Substitutions in a nanobody directed at a bacterial stabilization protein

The target is a bacterial stabilization protein, possibly a single domain of it, with the sequence: MKLRYTLPALADLDSILTYVAEASPRGAARVQQRIQHVIDLLLTHPEIGLRTDDPDIRRLTTTPYPFLVFYEIGNEEIIIHAIRHGARDPGGMPGSHGSI

The site is a mostly helical surface near the target's N-terminus, bordered by a strand. The binder is a 117-residue nanobody (VHH) that starts as: QVQLVESGGGLVQAGGSLRLSCAASGIIFSDYFMAWYRQDPGKQRALVARILRAGAAFYDDSVKGRFTISRDNAKNTVHLQMNSLKPEDTAVYYCNALNTKRKEEYWGQGTQVTVSS

The predicted pose of the binder on its target:
């Protein structure tokens, strides 16, 4: 099982970390470590994320942070499609119509 | 004129270490994701490691725990510390610079890494 980030997902992560770093460089490091840790769990526990309206897309919360990781379980890989702030524009997220 | 110049490649015995460096000019370095790719004969270039503007680093599974990517925005350089080298690490290594907002991508000329038994 391999992990792959799409370019949009990398851009999302970079935007989040840059925004947090402007207020707190140490806070950005902690957010990065938490997001990476949560994503790494998908390699051994790929089905821990909630299903979305898109049958190919699941979402996973980065508790205690409000970020949502949107991913796909592919053939021998986990594909990270997006990383979004949960309180912002929920309707614009992949598979937003049916997730809890 | 954008230039990415790799250095630090060479011949090393298995179990040894190398430090690759890439010096960038002609770009606002802090605006770019930096990466190292490798290319085997007859194959497409494959991602080895990437580092984002804020310092988040990503690695191919085959190099995790052995390789470390880092960047120095003051010197406009990216580095790849390659430890516990194996013969299978033998390849040409390329520096890559990517700006996702402007959709700009640049490549270095490559540096050969050869790991002998």
């Amino acid at each position: 099982m391999k992990l792959r980030y799409t370019l949009p997902a990398l851009a999302d992560l970079d935007s989040i970390l840059t925004y947090v770093a402007e207020a707190s460089p140490r806070g950005a490091a902690r957010v990065q470590q938490r997001i990476q840790h949560v994503i790494d769990l998908l390699l051994t526990h790929p089905e821990i994320g909630l299903r979305t309206d898109d049958p190919d897309i699941r979402r996973l919360t980065t508790t205690p942070y409000p970020f949502l990781v949107f991913y796909e379980i592919g053939n021998e890989e986990i594909i990270i499609h997006a990383i979004r702030h949960g309180a912002r524009d929920p309707g614009g997220m992949p598979g937003s119509h049916g997730s809890i | 004129q954008v230039q990415l110049v790799e250095s630090g490649g060479g011949l090393v015995q298995a179990g040894g270490s190398l430090r690759l460096s890439c010096a960038a000019s002609g770009i606002i370095f802090s605006d770019y994701f930096m990466a190292w790719y490798r290319q085997d004969p007859g194959k497409q270039r494959a991602l080895v490691a990437r580092i984002l503007r804020a310092g988040a680093a990503f690695y191919d599974d085959s190099v995790k725990g052995r390789f470390t990517i880092s960047r120095d925005n003051a010197k406009n350089t990216v580095h790849l510390q390659m430890n516990s080298l194996k013969p299978e690490d033998t390849a040409v290594y390329y520096c890559n610079a990517l700006n996702t907002k402007r959709k700009e991508e640049y490549w270095g000329q490559g540096t050969q890494v050869t790991v002998s038994s």

Residues are numbered sequentially along each chain, not by an antibody scheme. On the target, the site includes Y5 on the strand and the helical residues L10, L13, D14, L17, T18 and Q32, so an acidic side chain lies among several leucines. All structures and binding effects described here are computed predictions, not experimental measurements. Each trial makes one substitution in the parent, the best design so far, and is compared with it.

Trial 1. A57E replaces a CDR2 alanine that forms a backbone hydrogen bond with target Q36. Predicted affinity is essentially unchanged, and the parent is kept. E57 makes the same bond, probably because a main-chain interaction depends little on the side chain.

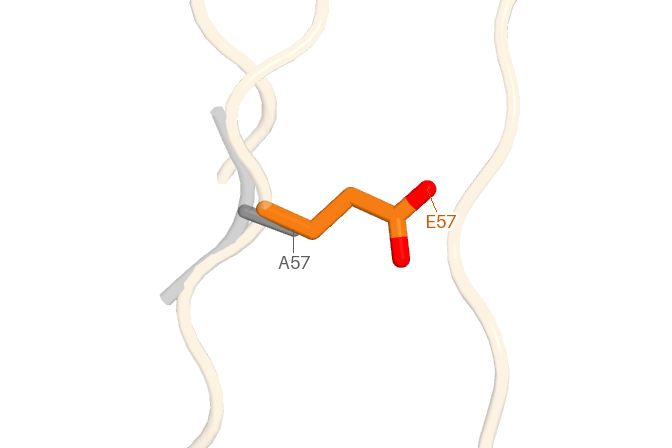
Close-up of A57E, with the old side chain gray and the new one orange; target residues, blue in other close-ups, are too distant to be drawn. Only one of the repeated predictions is pictured each time, with dashes for its possible hydrogen bonds; the text goes by what most predictions agree on, which may be fewer bonds.

Trial 2. L52M changes a CDR2 leucine that rests against target L13 and D14. Predicted affinity falls, so leucine stays. The variant cannot be placed reliably on the target. Methionine is also hydrophobic, which suggests that leucine's branched, less flexible shape matters.

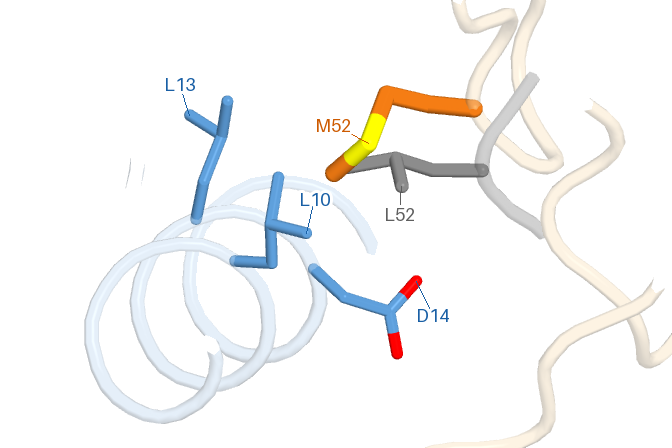
L52M with target L10, L13 and D14.

Trial 3. L52N puts an amide in place of the same leucine, next to target L13 and D14. This is predicted to weaken binding greatly and is dropped. No dependable binding geometry emerges. Asparagine is close to leucine in size, but burying its polar group beside target L13 is probably costly.

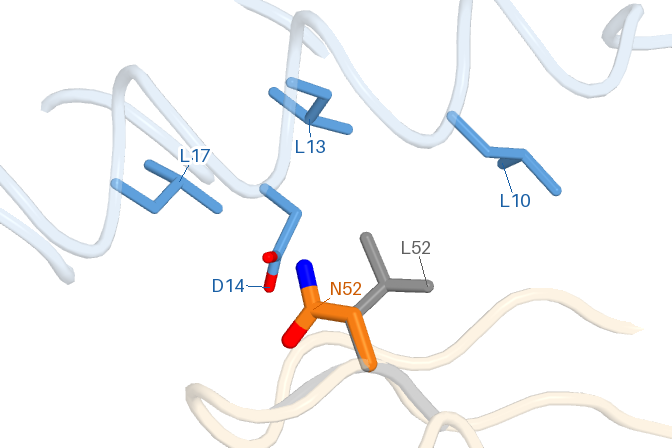
L52N laid onto the parent's pose, with target L10, L13, D14 and L17.

Trial 4. F58S exchanges a CDR2 phenylalanine that contacts target Y5, L10 and L13 for serine. Predicted affinity is far lower, and the parent stands. The variant's contacts are uncertain, but a small polar side chain would presumably leave this hydrophobic patch uncovered.

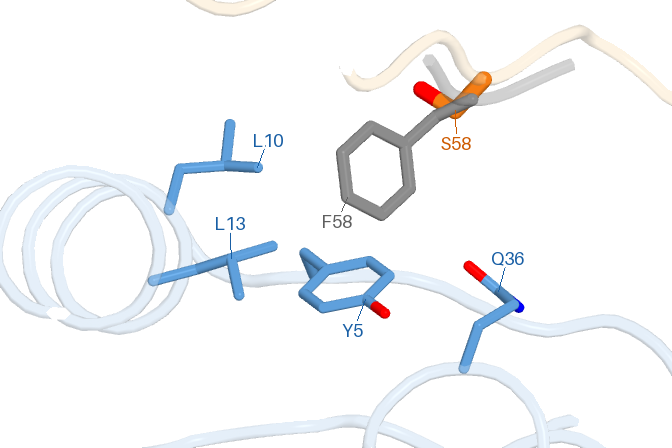
F58S with target Y5, L10, L13 and Q36.

Trial 5. A56P replaces a CDR2 alanine that lies against target Q32. Predicted affinity rises, and the variant becomes the parent. P56 keeps the contact with Q32 and also reaches target L17. Its ring likely adds nonpolar packing, and its restricted backbone may help hold the loop in a suitable shape.

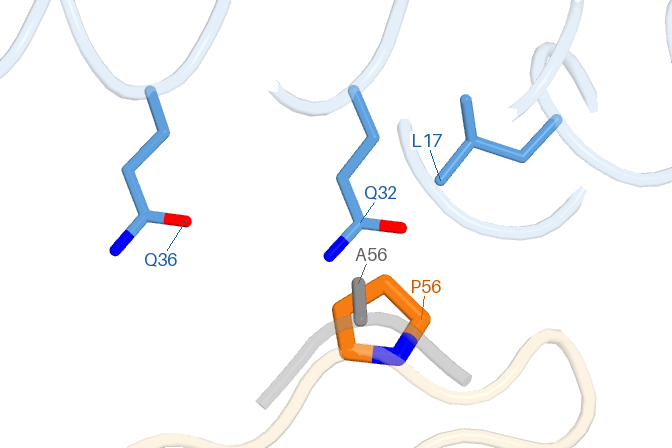
A56P with target L17, Q32 and Q36.

Trial 6. F33H alters a CDR1 phenylalanine that covers target L10 and D14. The substitution is predicted to destabilize the complex severely and is not kept. How the variant would sit is unresolved. Histidine's smaller, more polar ring may be a poor partner for target L10.

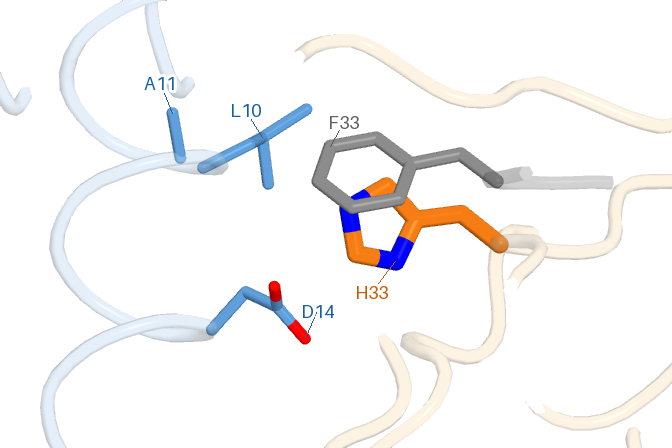
F33H with target L10, A11 and D14.

Trial 7. A54Y changes a CDR2 alanine that, in the current parent, touches target L17 and makes a backbone hydrogen bond to target D14. Predicted affinity falls sharply, so alanine is retained. Y54 contacts target T18 instead, and neighboring binder R53 loses its own backbone bond and packing with D14. Binder R50 gains packing against target L10, which does not compensate. The bulky ring probably displaces the loop from D14.

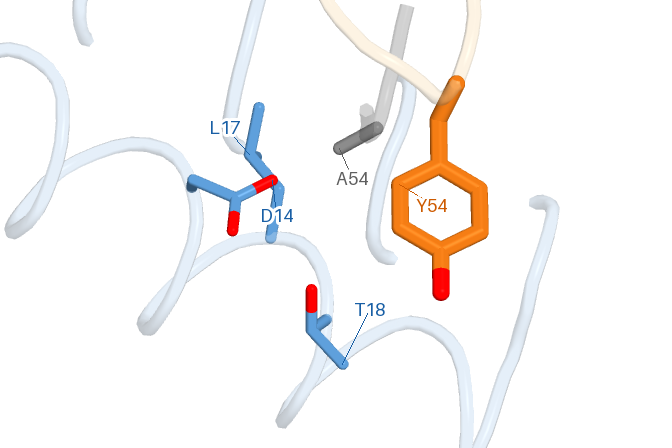
A54Y with target D14, L17 and T18.

Trial 8. R50E reverses the charge of a CDR2 arginine that now only grazes target L7 and L10. Predicted affinity is much lower, and the parent is unchanged. The variant has no reliable placement, and arginine's light contacts do not explain so large a loss. One possibility is that negative charge is unfavorable on a face approaching target D14.

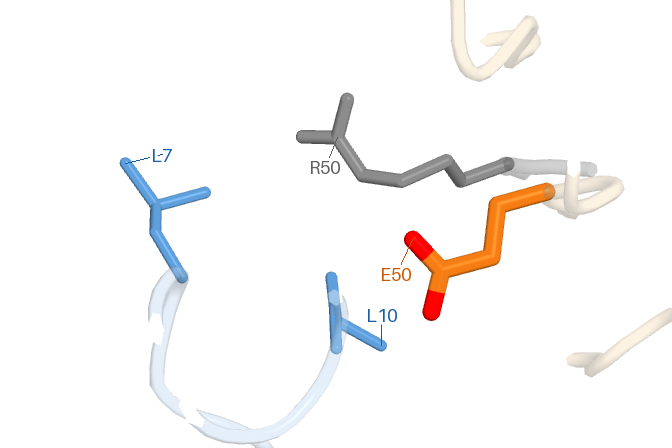
R50E with target L7 and L10.

Trial 9. F58N substitutes asparagine for the CDR2 phenylalanine, which in this parent leans on target Y5 and L10. The change is predicted to weaken binding substantially and is discarded. New contacts cannot be assigned with confidence. Like serine, asparagine probably offers too little nonpolar surface for this patch.

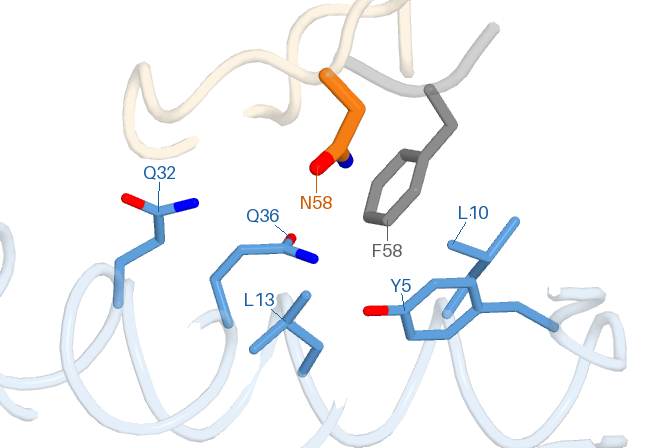
F58N with target Y5, L10, L13, Q32 and Q36.

Trial 10. F58M trades the same ring, in contact with target Y5 and L10, for a flexible hydrophobic chain. Predicted affinity falls steeply, and phenylalanine stays. M58 still touches both residues, while binder R50 gains packing with target L10 and binder L52 loses it. The contacts alone hardly account for the size of the loss; a flat, rigid ring may simply fit more closely.

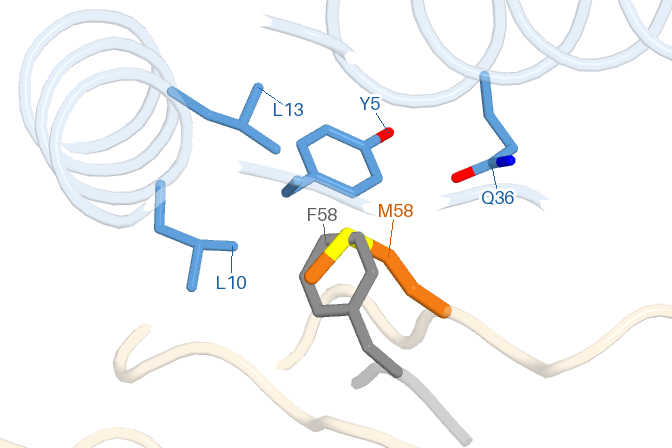
F58M with target Y5, L10, L13 and Q36.

Trial 11. L52P introduces proline at the CDR2 leucine, which now sits against target L10 and D14. This is predicted to destabilize the complex greatly, so the parent is kept. The variant finds no well-defined orientation. Proline lacks leucine's reach and may also distort the backbone leading into binder R53 and A54.

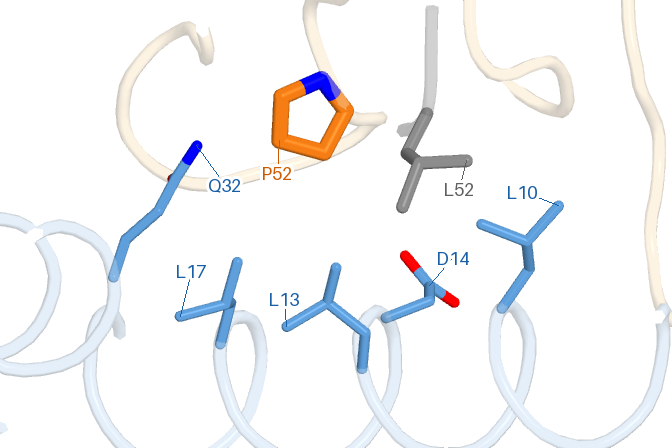
L52P with target L10, L13, D14, L17 and Q32.

Trial 12. F58W enlarges the CDR2 aromatic side chain that meets target Y5 and L10. Predicted affinity is far lower than the parent's, and the substitution is set aside. The modelled complex is too uncertain to give contacts. The indole may be too large for the space that phenylalanine occupies.

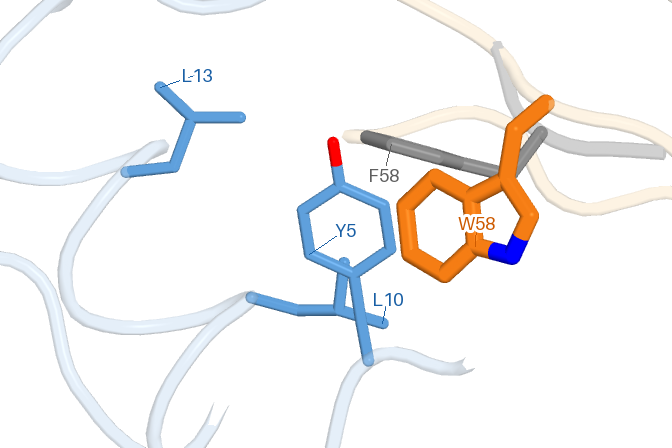
F58W laid onto the parent's pose, with target Y5, L10 and L13.

Trial 13. R50Q places a neutral amide at the CDR2 arginine that brushes target L7 and L10. Predicted affinity falls by a wide margin, and arginine remains. No trustworthy arrangement is obtained. Because glutamine is uncharged, repulsion alone cannot explain both results at this position. Arginine's positive charge or long chain may support the interface indirectly.

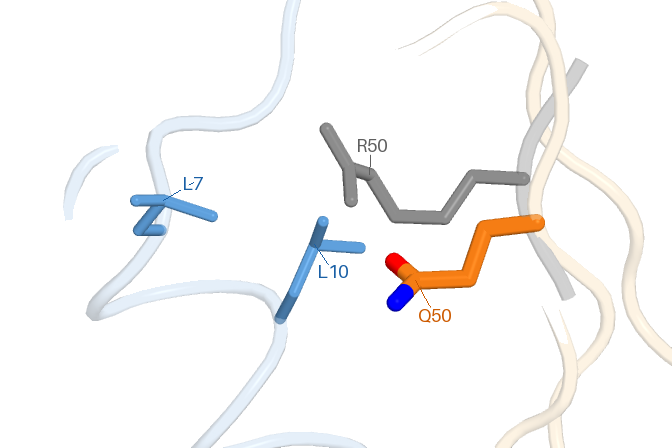
R50Q with target L7 and L10.

Trial 14. F58Y adds a hydroxyl to the CDR2 ring lying against target Y5 and L10. The addition is predicted to weaken binding greatly and is not carried forward. Y58 keeps the Y5 contact but loses L10, while binder T100 gains a contact with target A11. The hydroxyl plausibly shifts the ring off the leucine. Taken together, the variants suggest that this position depends on size, shape and nonpolar character at once.

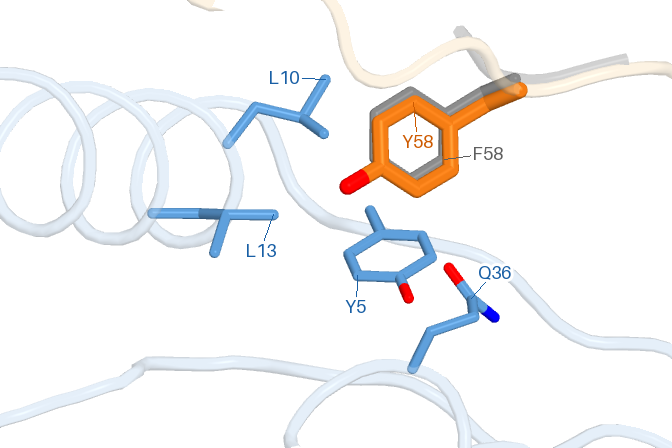
F58Y with target Y5, L10, L13 and Q36.

Trial 15. R53H replaces the CDR2 arginine that engages target D14 through a salt bridge, a backbone hydrogen bond and packing. Predicted affinity is much lower, so the parent stands. H53 preserves the backbone bond and packing, but an ordinary hydrogen bond takes the place of the salt bridge. Binder A54 also loses target L17, while binder F33 gains target A11. The shorter, mostly neutral histidine probably cannot replace the charge pairing.

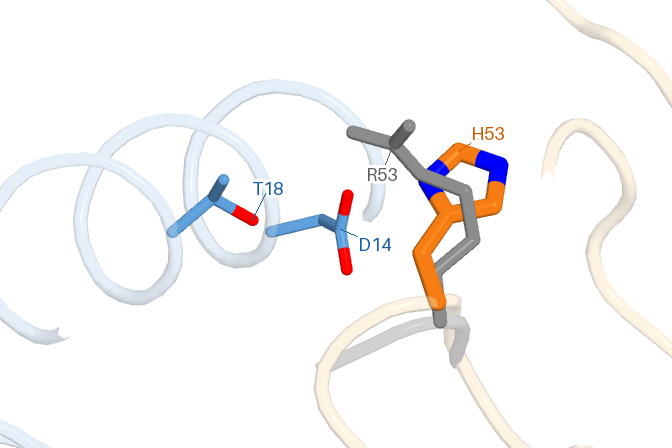
R53H with target D14 and T18.

Trial 16. A54R puts arginine at the CDR2 alanine that contacts target L17 and forms a backbone hydrogen bond with target D14. The substitution is predicted to destabilize the complex strongly and is dropped. R54 gives up both interactions and lies against target T18 and A21, and binder R53 loses its backbone bond to D14. The resemblance to A54Y suggests that bulk here disturbs the loop regardless of charge.

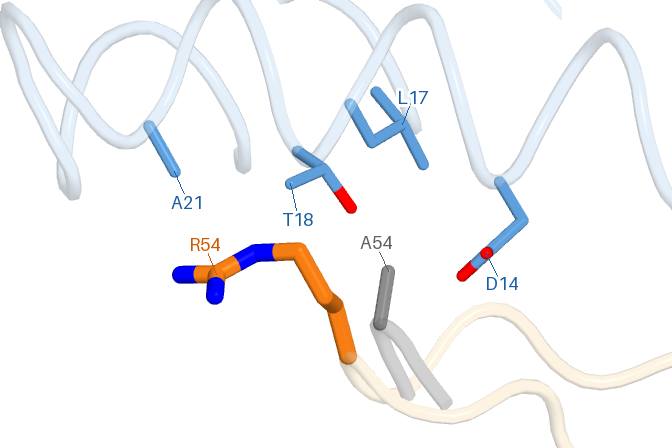
A54R with target D14, L17, T18 and A21.

Trial 17. L52S swaps the CDR2 leucine beside target L10 and D14 for serine. Predicted affinity falls heavily, and leucine is retained. The variant's position on the target is uncertain. Serine probably removes hydrophobic bulk from the middle of the interface, consistent with methionine being the least damaging replacement tried here.

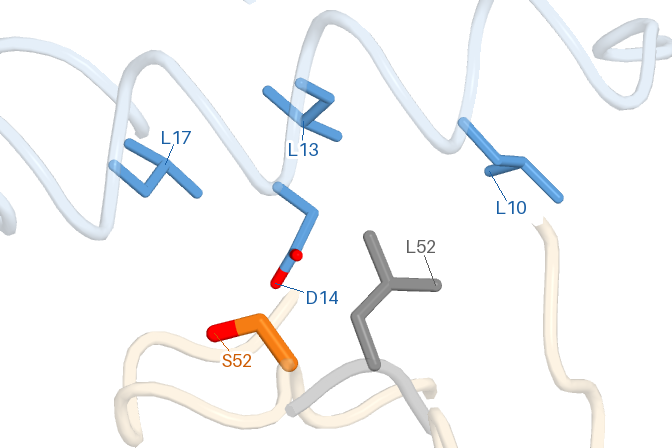
L52S with target L10, L13, D14 and L17.

Trial 18. F33W enlarges the CDR1 aromatic side chain that rests on target L10 and D14. Predicted affinity is higher, and the variant becomes the parent. W33 keeps both contacts, extends to target A11 and forms a hydrogen bond with D14. Elsewhere, binder R53 gains packing against target T18, and binder L98 loses its contact with target L7. The indole likely suits this boundary between nonpolar and acidic surface because it combines a broad face with an NH donor, whereas histidine offers a donor on a much smaller ring.

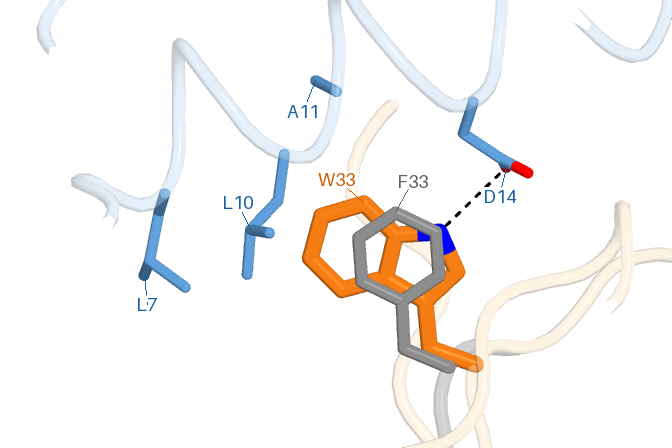
F33W with target L7, L10, A11 and D14.

The best design overall carries A56P and F33W. Its predicted affinity is far higher than that of the starting nanobody, and its interface is modelled with moderate confidence. Its sequence is: QVQLVESGGGLVQAGGSLRLSCAASGIIFSDYWMAWYRQDPGKQRALVARILRAGPAFYDDSVKGRFTISRDNAKNTVHLQMNSLKPEDTAVYYCNALNTKRKEEYWGQGTQVTVSS

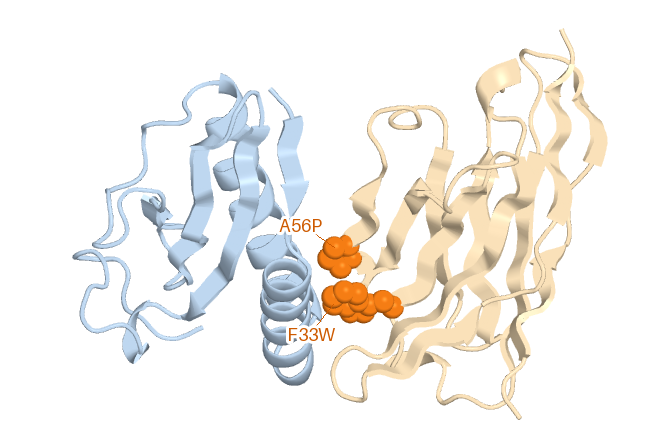
The whole final complex, with the target pale blue, the binder pale orange and the side chains introduced by F33W and A56P as orange spheres.

The predictions favor a binder that surrounds target D14 with polar partners while covering the nonpolar surface on either side. Binder R53 supplies the salt bridge, R53 and A54 make backbone hydrogen bonds, and a large aromatic donor, tryptophan, at position 33 bonds to D14 while covering target L10 and A11. On one flank, phenylalanine at binder position 58 meets target Y5 and L10; on the other, proline at position 56 meets target L17 and Q32. Between them, leucine is preferred at binder position 52. Arginine is favored at position 50 despite little direct contact, while position 57 accepts either alanine or glutamate.

The predictions disfavor bulky side chains at binder position 54, histidine at 33 or 53, and glutamate or glutamine at 50. They also disfavor polar residues, proline and, less severely, methionine at 52. At position 58, small polar residues and close relatives of phenylalanine alike are predicted to weaken binding greatly.